Designing a minibinder against an FCD domain-containing protein

The target is an FCD domain-containing protein from Hyphomicrobiales.

Target sequence: MQLRHLREAERHVAEGERHIADQEERIAVMDRAGHETQLALELLATYQTALASHIAHRDLIIYEISRRS

Starting binder: EEEEEEEEEEIEELIKKENKEVAKAAKALRKAAKLIDSTTSPNINEKRSEIIKALKELFKALSKVTDEEGKEKILRLVSRLLIKLNNKIFKKL

In silico complex, binder last:
Amino acid sequence: MQLRHLREAERHVAEGERHIADQEERIAVMDRAGHETQLALELLATYQTALASHIAHRDLIIYEISRRS
Amino acid sequence: EEEEEEEEEEIEELIKKENKEVAKAAKALRKAAKLIDSTTSPNINEKRSEIIKALKELFKALSKVTDEEGKEKILRLVSRLLIKLNNKIFKKL
């Protein structure tokens, strides 16, 4: 069902946005405390890549729905 | 527990898909997951270079995937894996 898939894709975008915000906060805390942040920065880049893919997937579903109307 | 078994089964199904790009990315995901799952919180920083390398290889393979549904399924599993990794990093903080 296209609408069920759209809602799932939107949830994944929202989750991706939340993961990025949480990771940015974690990195800021670690940096102020003097901890090494390299792994946390790589995870941030990973979350950003995942978010971009979630957005592309959502947009594809939206395009397919609009084409059928 | 039940979610972990479902994730392993989902990874194995993705590895067996006809699309070679999806299967290759799923194999890289399995390798990264085994490394992270086997690394305890006290050792996570010691293993960071191996973990970073495994994640970079995963995303290199994933960048070649053109099947959007397969890519999305792998990325959802990756997000869960990264949550596990973050939990291990921050349990000591």
């Amino acid at each position: 069902m296209q609408l069920r898939h759209l809602r799932e894709a939107e949830r994944h975008v929202a989750e991706g946005e939340r993961h990025i915000a949480d990771q940015e906060e974690r990195i800021a805390v670690m940096d102020r405390a003097g901890h090494e942040t390299q792994l946390a920065l790589e995870l941030l880049a990973t979350y950003q890549t995942a978010l971009a893919s979630h957005i592309a997937h959502r947009d594809l579903i939206i395009y397919e729905i609009s084409r059928r109307s | 527990e039940e979610e972990e078994e479902e994730e392993e089964e989902e990874i194995e199904e993705l590895i067996k898909k006809e699309n070679k790009e999806v299967a290759k990315a799923a194999k890289a995901l399995r390798k990264a997951a085994k490394l992270i799952d086997s690394t305890t919180s006290p050792n996570i920083n010691e293993k960071r270079s191996e973990i970073i390398k495994a994640l970079k290889e995963l995303f290199k393979a994933l960048s070649k995937v053109t099947d959007e549904e397969g890519k999305e399924k792998i990325l959802r599993l990756v997000s869960r894996l990264l949550i596990k990794l973050n939990n291990k990093i921050f349990k000591k903080l």

Every structure and every change in binding described here comes from computation, not from experiment.

1. We begin with Glu68Asp, Glu72Asp and Phe90Val together, and predicted binding is essentially unchanged. The binder's Asp68 hydrogen-bonds to target His57 but sits near the like charge of target Glu8. Asp72 keeps a hydrogen bond to target His12 and adds a salt bridge to Arg11. Val90, smaller than phenylalanine, still meets target Arg26 but no longer reaches Met30. Gains and losses may cancel, and we keep the starting design.

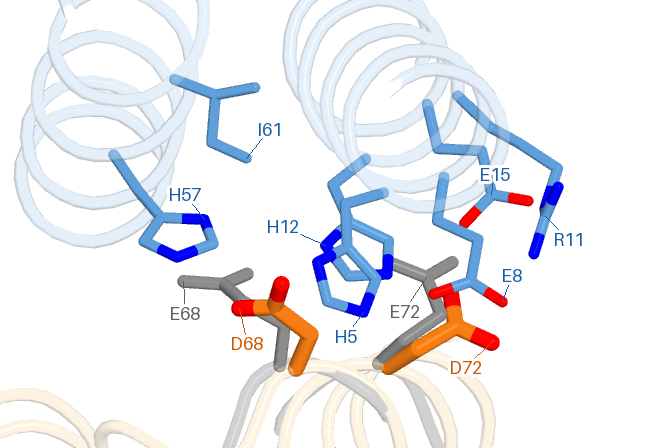
Glu68Asp and Glu72Asp near target Glu8, Arg11, His12 and His57, with old side chains in gray, new ones in orange and target residues in blue. Each close-up shows one of several predicted models, with close polar atoms joined by dashes; the text follows the consensus of the predictions, so the two can differ.

2. With Phe59Tyr and Leu75Arg, predicted binding is weaker. In the starting binder, Phe59 in helix 3 rests against target Thr46 and Thr49, and Leu75 in helix 4 against Ala50 and Ser53. The mutant cannot be placed reliably on the target. These small target residues may leave little accommodation for an added hydroxyl or a long charged side chain, though we cannot tell which mutation matters.

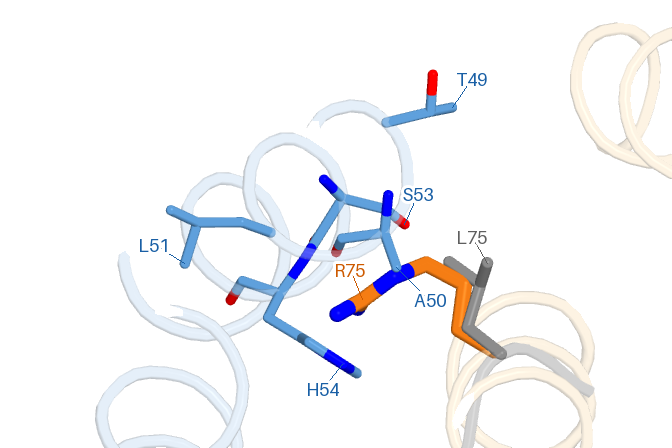
Leu75Arg laid onto the earlier pose, beside target Ala50, Ser53 and His54.

3. The pair Ile51Phe and Leu55Arg ranks worse. Both original residues lie in helix 3, where Ile51 just grazes target Leu39 and Leu55 grazes target Leu43. The mutant's placement is uncertain, but extra bulk or a charge beside these leucines could plausibly be hard to fit.

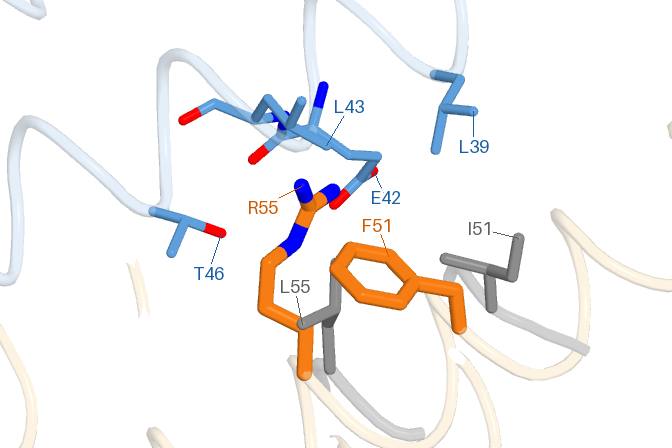
Ile51Phe and Leu55Arg laid onto the earlier pose, near target Leu39, Glu42, Leu43 and Thr46.

4. Lys71Arg leaves predicted binding about where it was. Either side chain only brushes target Ser53 from helix 4, so one positive residue replaces another at the margin. The binder's Leu75 loses its contact with that serine at no evident cost.

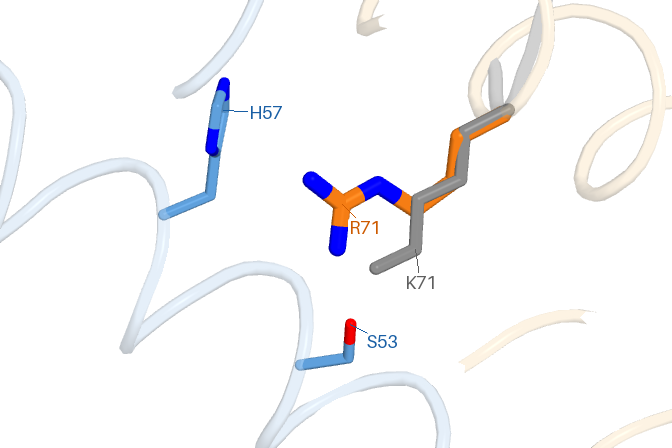
Lys71Arg beside target Ser53 and His57.

5. Next is Glu72Ser, and predicted binding is again about the same. The binder's glutamate hydrogen-bonds to target His12 and leans on His57, which suggests that shortening it should hurt. It may be dispensable here, but the mutant's binding geometry is too uncertain for a firm conclusion.

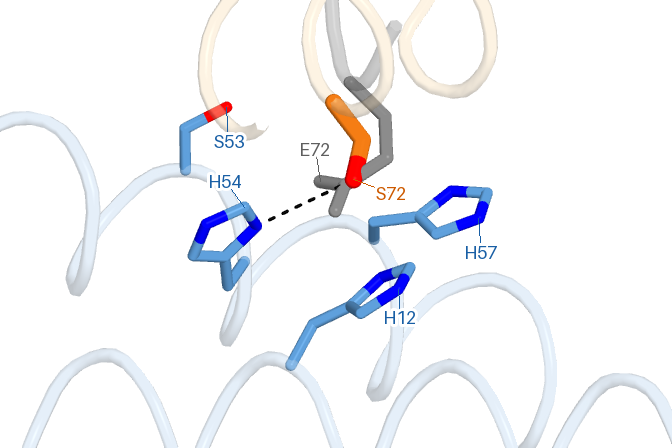
Glu72Ser with target His12, Ser53, His54 and His57.

6. For Ser79Ala, the predicted effect is neutral. Ser79, in helix 4, is only lightly in touch with target His19, Tyr47, Ala50 and His54. Its hydroxyl seems to contribute little at this stage, although this mutant also lacks a dependable placement.

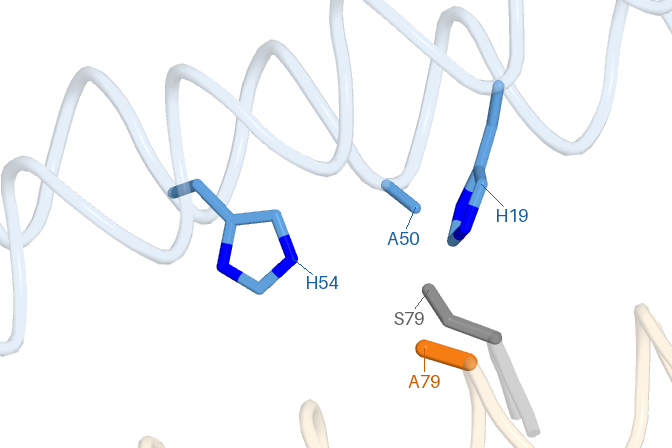
Ser79Ala with target His19, Ala50 and His54.

7. With Asn45Leu, predicted binding is improved. The asparagine in helix 3 has no consistent partner, whereas the leucine just reaches target Leu39. More nonpolar surface there may help, as may leucine's greater preference for a helix, but so faint a contact does not fully explain the gain. This becomes the best design so far, and we carry Leu45 forward.

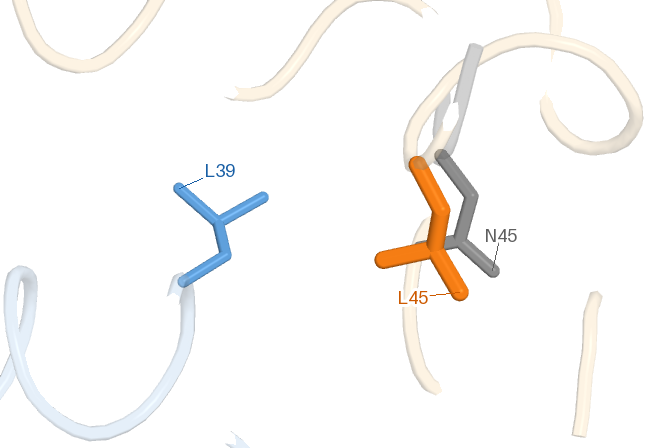
Asn45Leu next to target Leu39.

8. Leu93Gln, at the binder's C-terminus, reduces predicted binding. The leucine lies against target Met30 and His35, while the glutamine settles on nothing. Losing that small hydrophobic contact is the likely cost in this arrangement, so we retain the leucine.

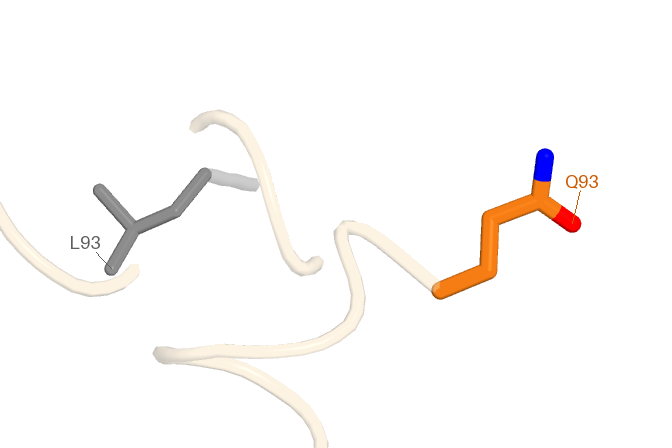
Leu93Gln, with no target residue close enough to be drawn.

9. Asn86Ala makes predicted binding much weaker. In the best design so far, Asn86 reaches from helix 4 to hydrogen-bond with target Gln23 and lie against Arg26. Alanine has no side-chain group for such a bond, and the mutant finds no well-defined position on the target. We can infer that the asparagine helps anchor this end of the helix.

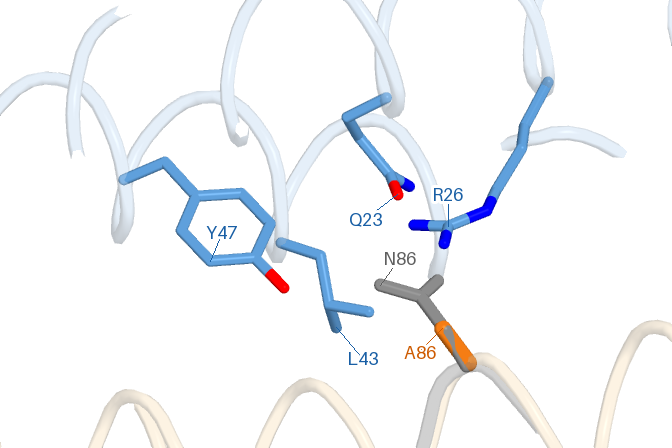
Asn86Ala among target Gln23, Arg26, Leu43 and Tyr47.

10. Combining Leu75Tyr, Ser79His and Asn86Val has a strongly negative predicted effect. All three lie along helix 4. Leu75 fits against target Ala50 and His54, Ser79 skims His19 and Tyr47, and Asn86 bonds to Gln23. No trustworthy complex emerges for the mutant. Losing the asparagine could be enough, given the alanine result, but the two new rings might also crowd the interface.

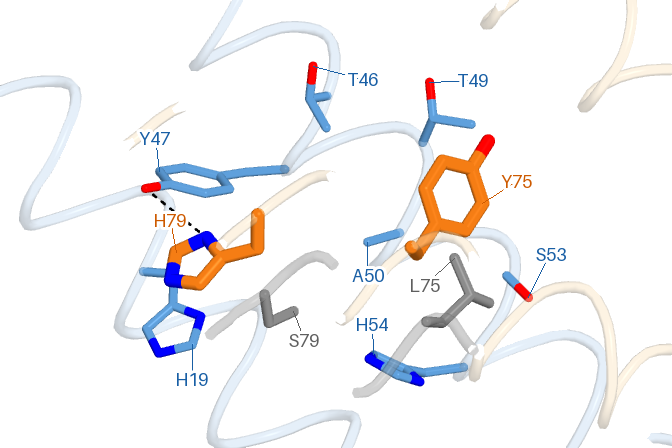
Leu75Tyr and Ser79His near target His19, Tyr47, Ala50 and His54.

11. Now we take Ile52Asn, Thr66Lys and Glu68Ile, and predicted binding is much stronger. The binder's Ile52 lay against target Gln38, Leu39 and Glu42; Asn52 instead hydrogen-bonds to Glu42. In the loop, Thr66 had no lasting contact, and Lys66 only grazes target Leu60. At position 68, in helix 4, a glutamate resting on Leu60 gives way to an isoleucine nestled among target His5, His57 and Ile61.

The whole binder also shifts. Its Arg48 leaves target Glu36 and Gln38 for a salt bridge with Glu42, its Glu72 switches its hydrogen bond from target His12 to His5, and its Leu75 regains Ser53. A polar partner for an acid and a hydrophobic residue against rings and an isoleucine both make chemical sense, but we cannot divide the credit. All three mutations enter the best design so far.

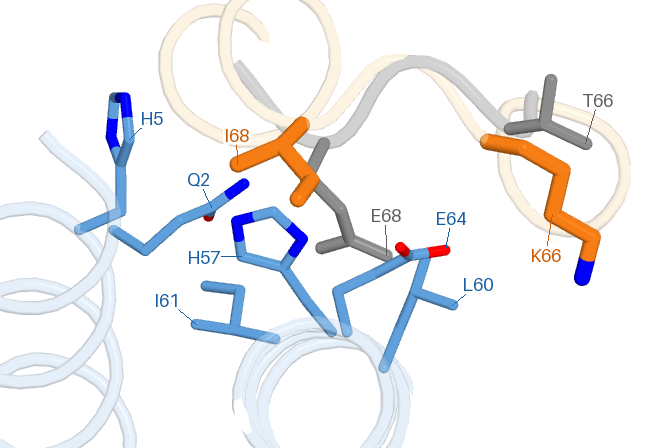
Glu68Ile and Thr66Lys near target His5, His57, Leu60, Ile61 and Glu64.

12. We return to Leu93Gln on this new background, and predicted binding is essentially unchanged. The binder's Leu93 now has no stable contact with the target, and neither does the glutamine. That probably explains the difference from mutant 8: the leucine no longer has anything to lose. The best design so far stays as it is.

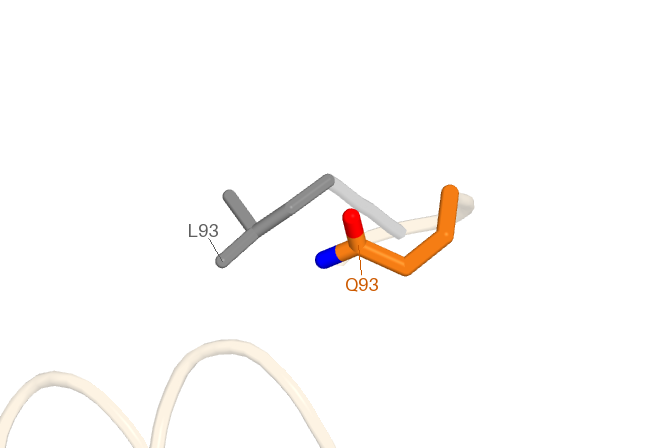
Leu93Gln on the newer background, with no target residue near enough to be shown.

13. Ile83Tyr ranks about the same. The isoleucine in helix 4 contacts target His19, while the tyrosine finds no regular partner, and the binder's Ser79 loses a hydrogen bond it now makes to target His54. Meanwhile, binder Ile44 picks up target Leu39 and binder Phe90 picks up Gln23. These changes may offset one another, and we keep Ile83.

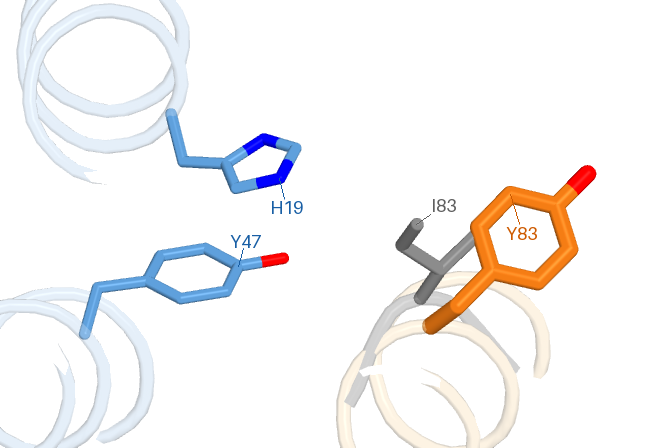
Ile83Tyr with target His19 and Tyr47.

14. With Leu45Lys, predicted binding holds roughly steady. The binder's leucine only just meets target Leu39; the lysine lies against it and adds a salt bridge to target Glu36. Lysine also has a long nonpolar stem and suits helices, which may be why it can stand in for leucine. The salt bridge brings no clear advantage, so Leu45 stays.

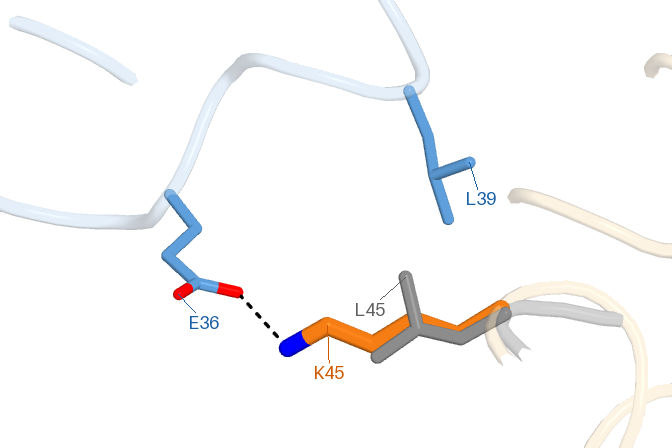
Leu45Lys with target Glu36 and Leu39.

15. Arg48Leu together with Leu85Ile greatly reduces predicted binding. The binder's Leu48 preserves the contact with target Leu39 but cannot form the arginine's salt bridge to Glu42. Ile85 sits more firmly against target Leu43 than Leu85 did. The binder shifts, however: Asn52 loses its bond to Glu42, and Ile68 loses target His5 and Ile61. Releasing Glu42 may unsettle the whole interface, though the second mutation could contribute.

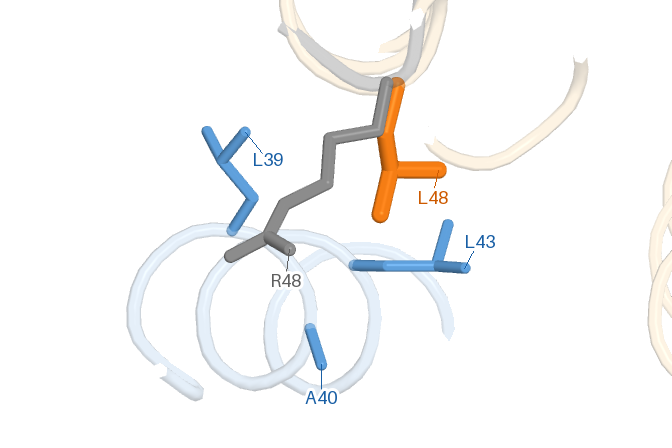
Arg48Leu beside target Leu39, Ala40 and Leu43.

16. When Arg48Leu is paired with Asn86His, the mutant ranks far worse. Leu48 contacts target Leu39 and Leu43, again without the salt bridge. The binder's Asn86, by now bonded to target Arg26 and touching Leu43, becomes a histidine that meets His19 and bonds to Asp22 and Tyr47. Binder Leu82 and Ile89 lose target Thr46 and Leu39, respectively. New hydrogen bonds evidently do not guarantee a better prediction. Arg48Leu is common to this mutant and the previous one, which casts suspicion on it without isolating it.

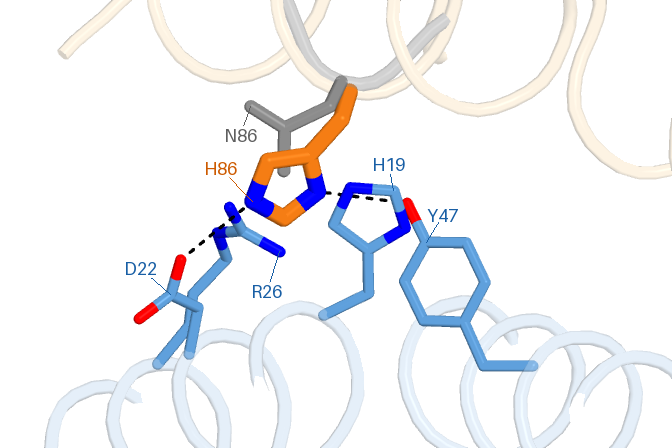
Asn86His among target His19, Asp22, Arg26 and Tyr47.

17. For Leu55Asn, Lys71Gln and Leu82Trp, predicted binding is far weaker. Beforehand, the binder's Leu55 brushes target Thr46, Lys71 lies along His57, and Leu82 fits against Thr46 and Tyr47. The mutant's position is unresolved. Tryptophan may be too large for this central site, but the two changes to polar amides could matter as well.

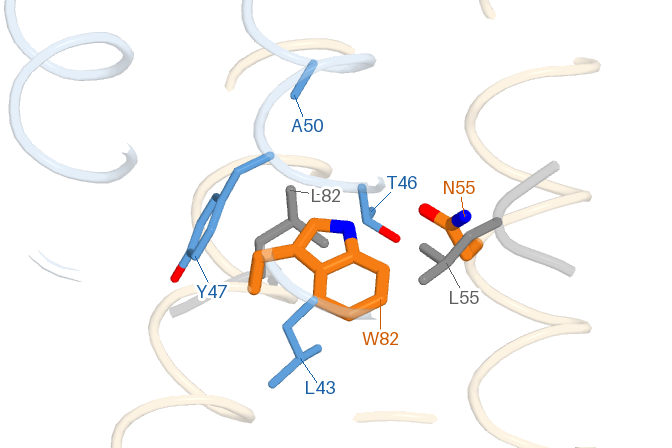
Leu82Trp and Leu55Asn near target Leu43, Thr46, Tyr47 and Ala50.

18. With Ser79Asp and Leu93Gln, the predicted effect is positive. The binder's Ser79 already hydrogen-bonds to target His54; aspartate keeps that bond and also presses against the histidine. Position 93 remains without a settled partner. Since Leu93Gln alone was neutral on this same background, the gain probably comes from Asp79, whose carboxylate may be a better partner for the histidine ring. We keep both mutations.

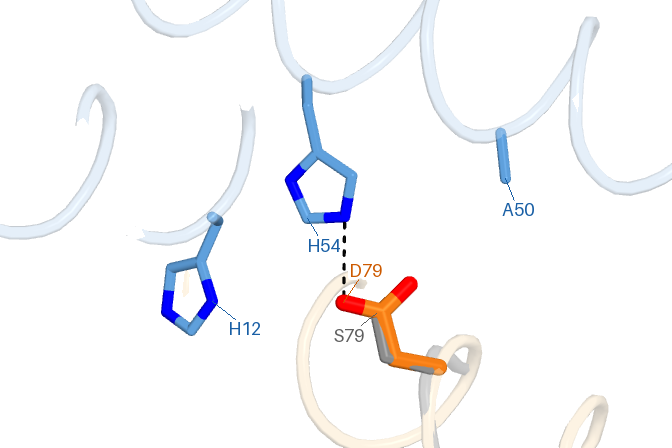
Ser79Asp with target His12, Ala50 and His54.

That last mutant is the best design overall. It carries Asn45Leu, Ile52Asn, Thr66Lys, Glu68Ile, Ser79Asp and Leu93Gln. Its predicted binding is much stronger than that of the starting design, and its interface is modelled with confidence.

Final binder: EEEEEEEEEEIEELIKKENKEVAKAAKALRKAAKLIDSTTSPNILEKRSEINKALKELFKALSKVKDIEGKEKILRLVDRLLIKLNNKIFKKQ

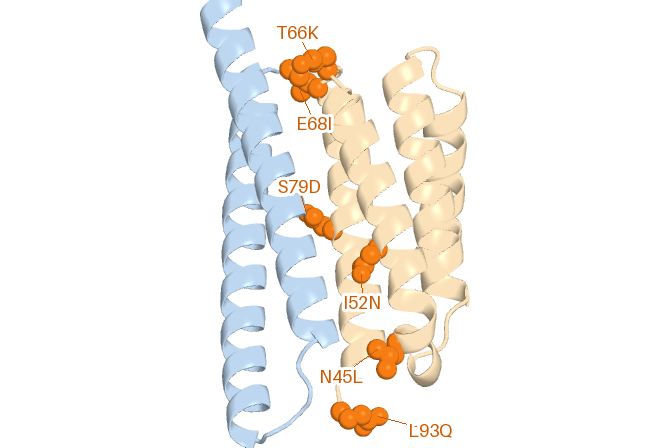
The whole final complex, with the target in pale blue, the binder in pale orange and the side chains that differ from the start as orange spheres.

So what does this target want? The predictions favor two binder helices that cover its nonpolar surface and supply polar partners at particular points. From helix 3, Ile44, Leu45 and Arg48 gather around target Leu39, joined by Ile89 from helix 4, and lysine serves about as well as leucine at 45. Arg48 and Asn52 give target Glu42 a positive charge and a hydrogen-bond donor, while Phe59 covers target Thr46, Thr49 and Ala50.

Along helix 4, the favored pattern begins with hydrophobic Ile68 against target His5, His57 and Ile61. Leucines at 75 and 82 cover the middle, around target Ser53 and His54 and around Thr46 and Tyr47. A short acid at 79 engages target His54, an asparagine at 86 bonds to Arg26 and Tyr47, and Phe90 lies over Arg26, Met30 and Ala40. Binder positions 71, 72 and 83 each tolerate the substitutions tried alone, and 93 appears to matter only when it reaches the target.

The predictions argue most directly against trimming Asn86 to alanine. They also discourage replacing Arg48 with leucine, putting arginine at 55 or 75, and putting large rings at 51, 75 or 82, although each of those warnings rests on mutants with more than one change.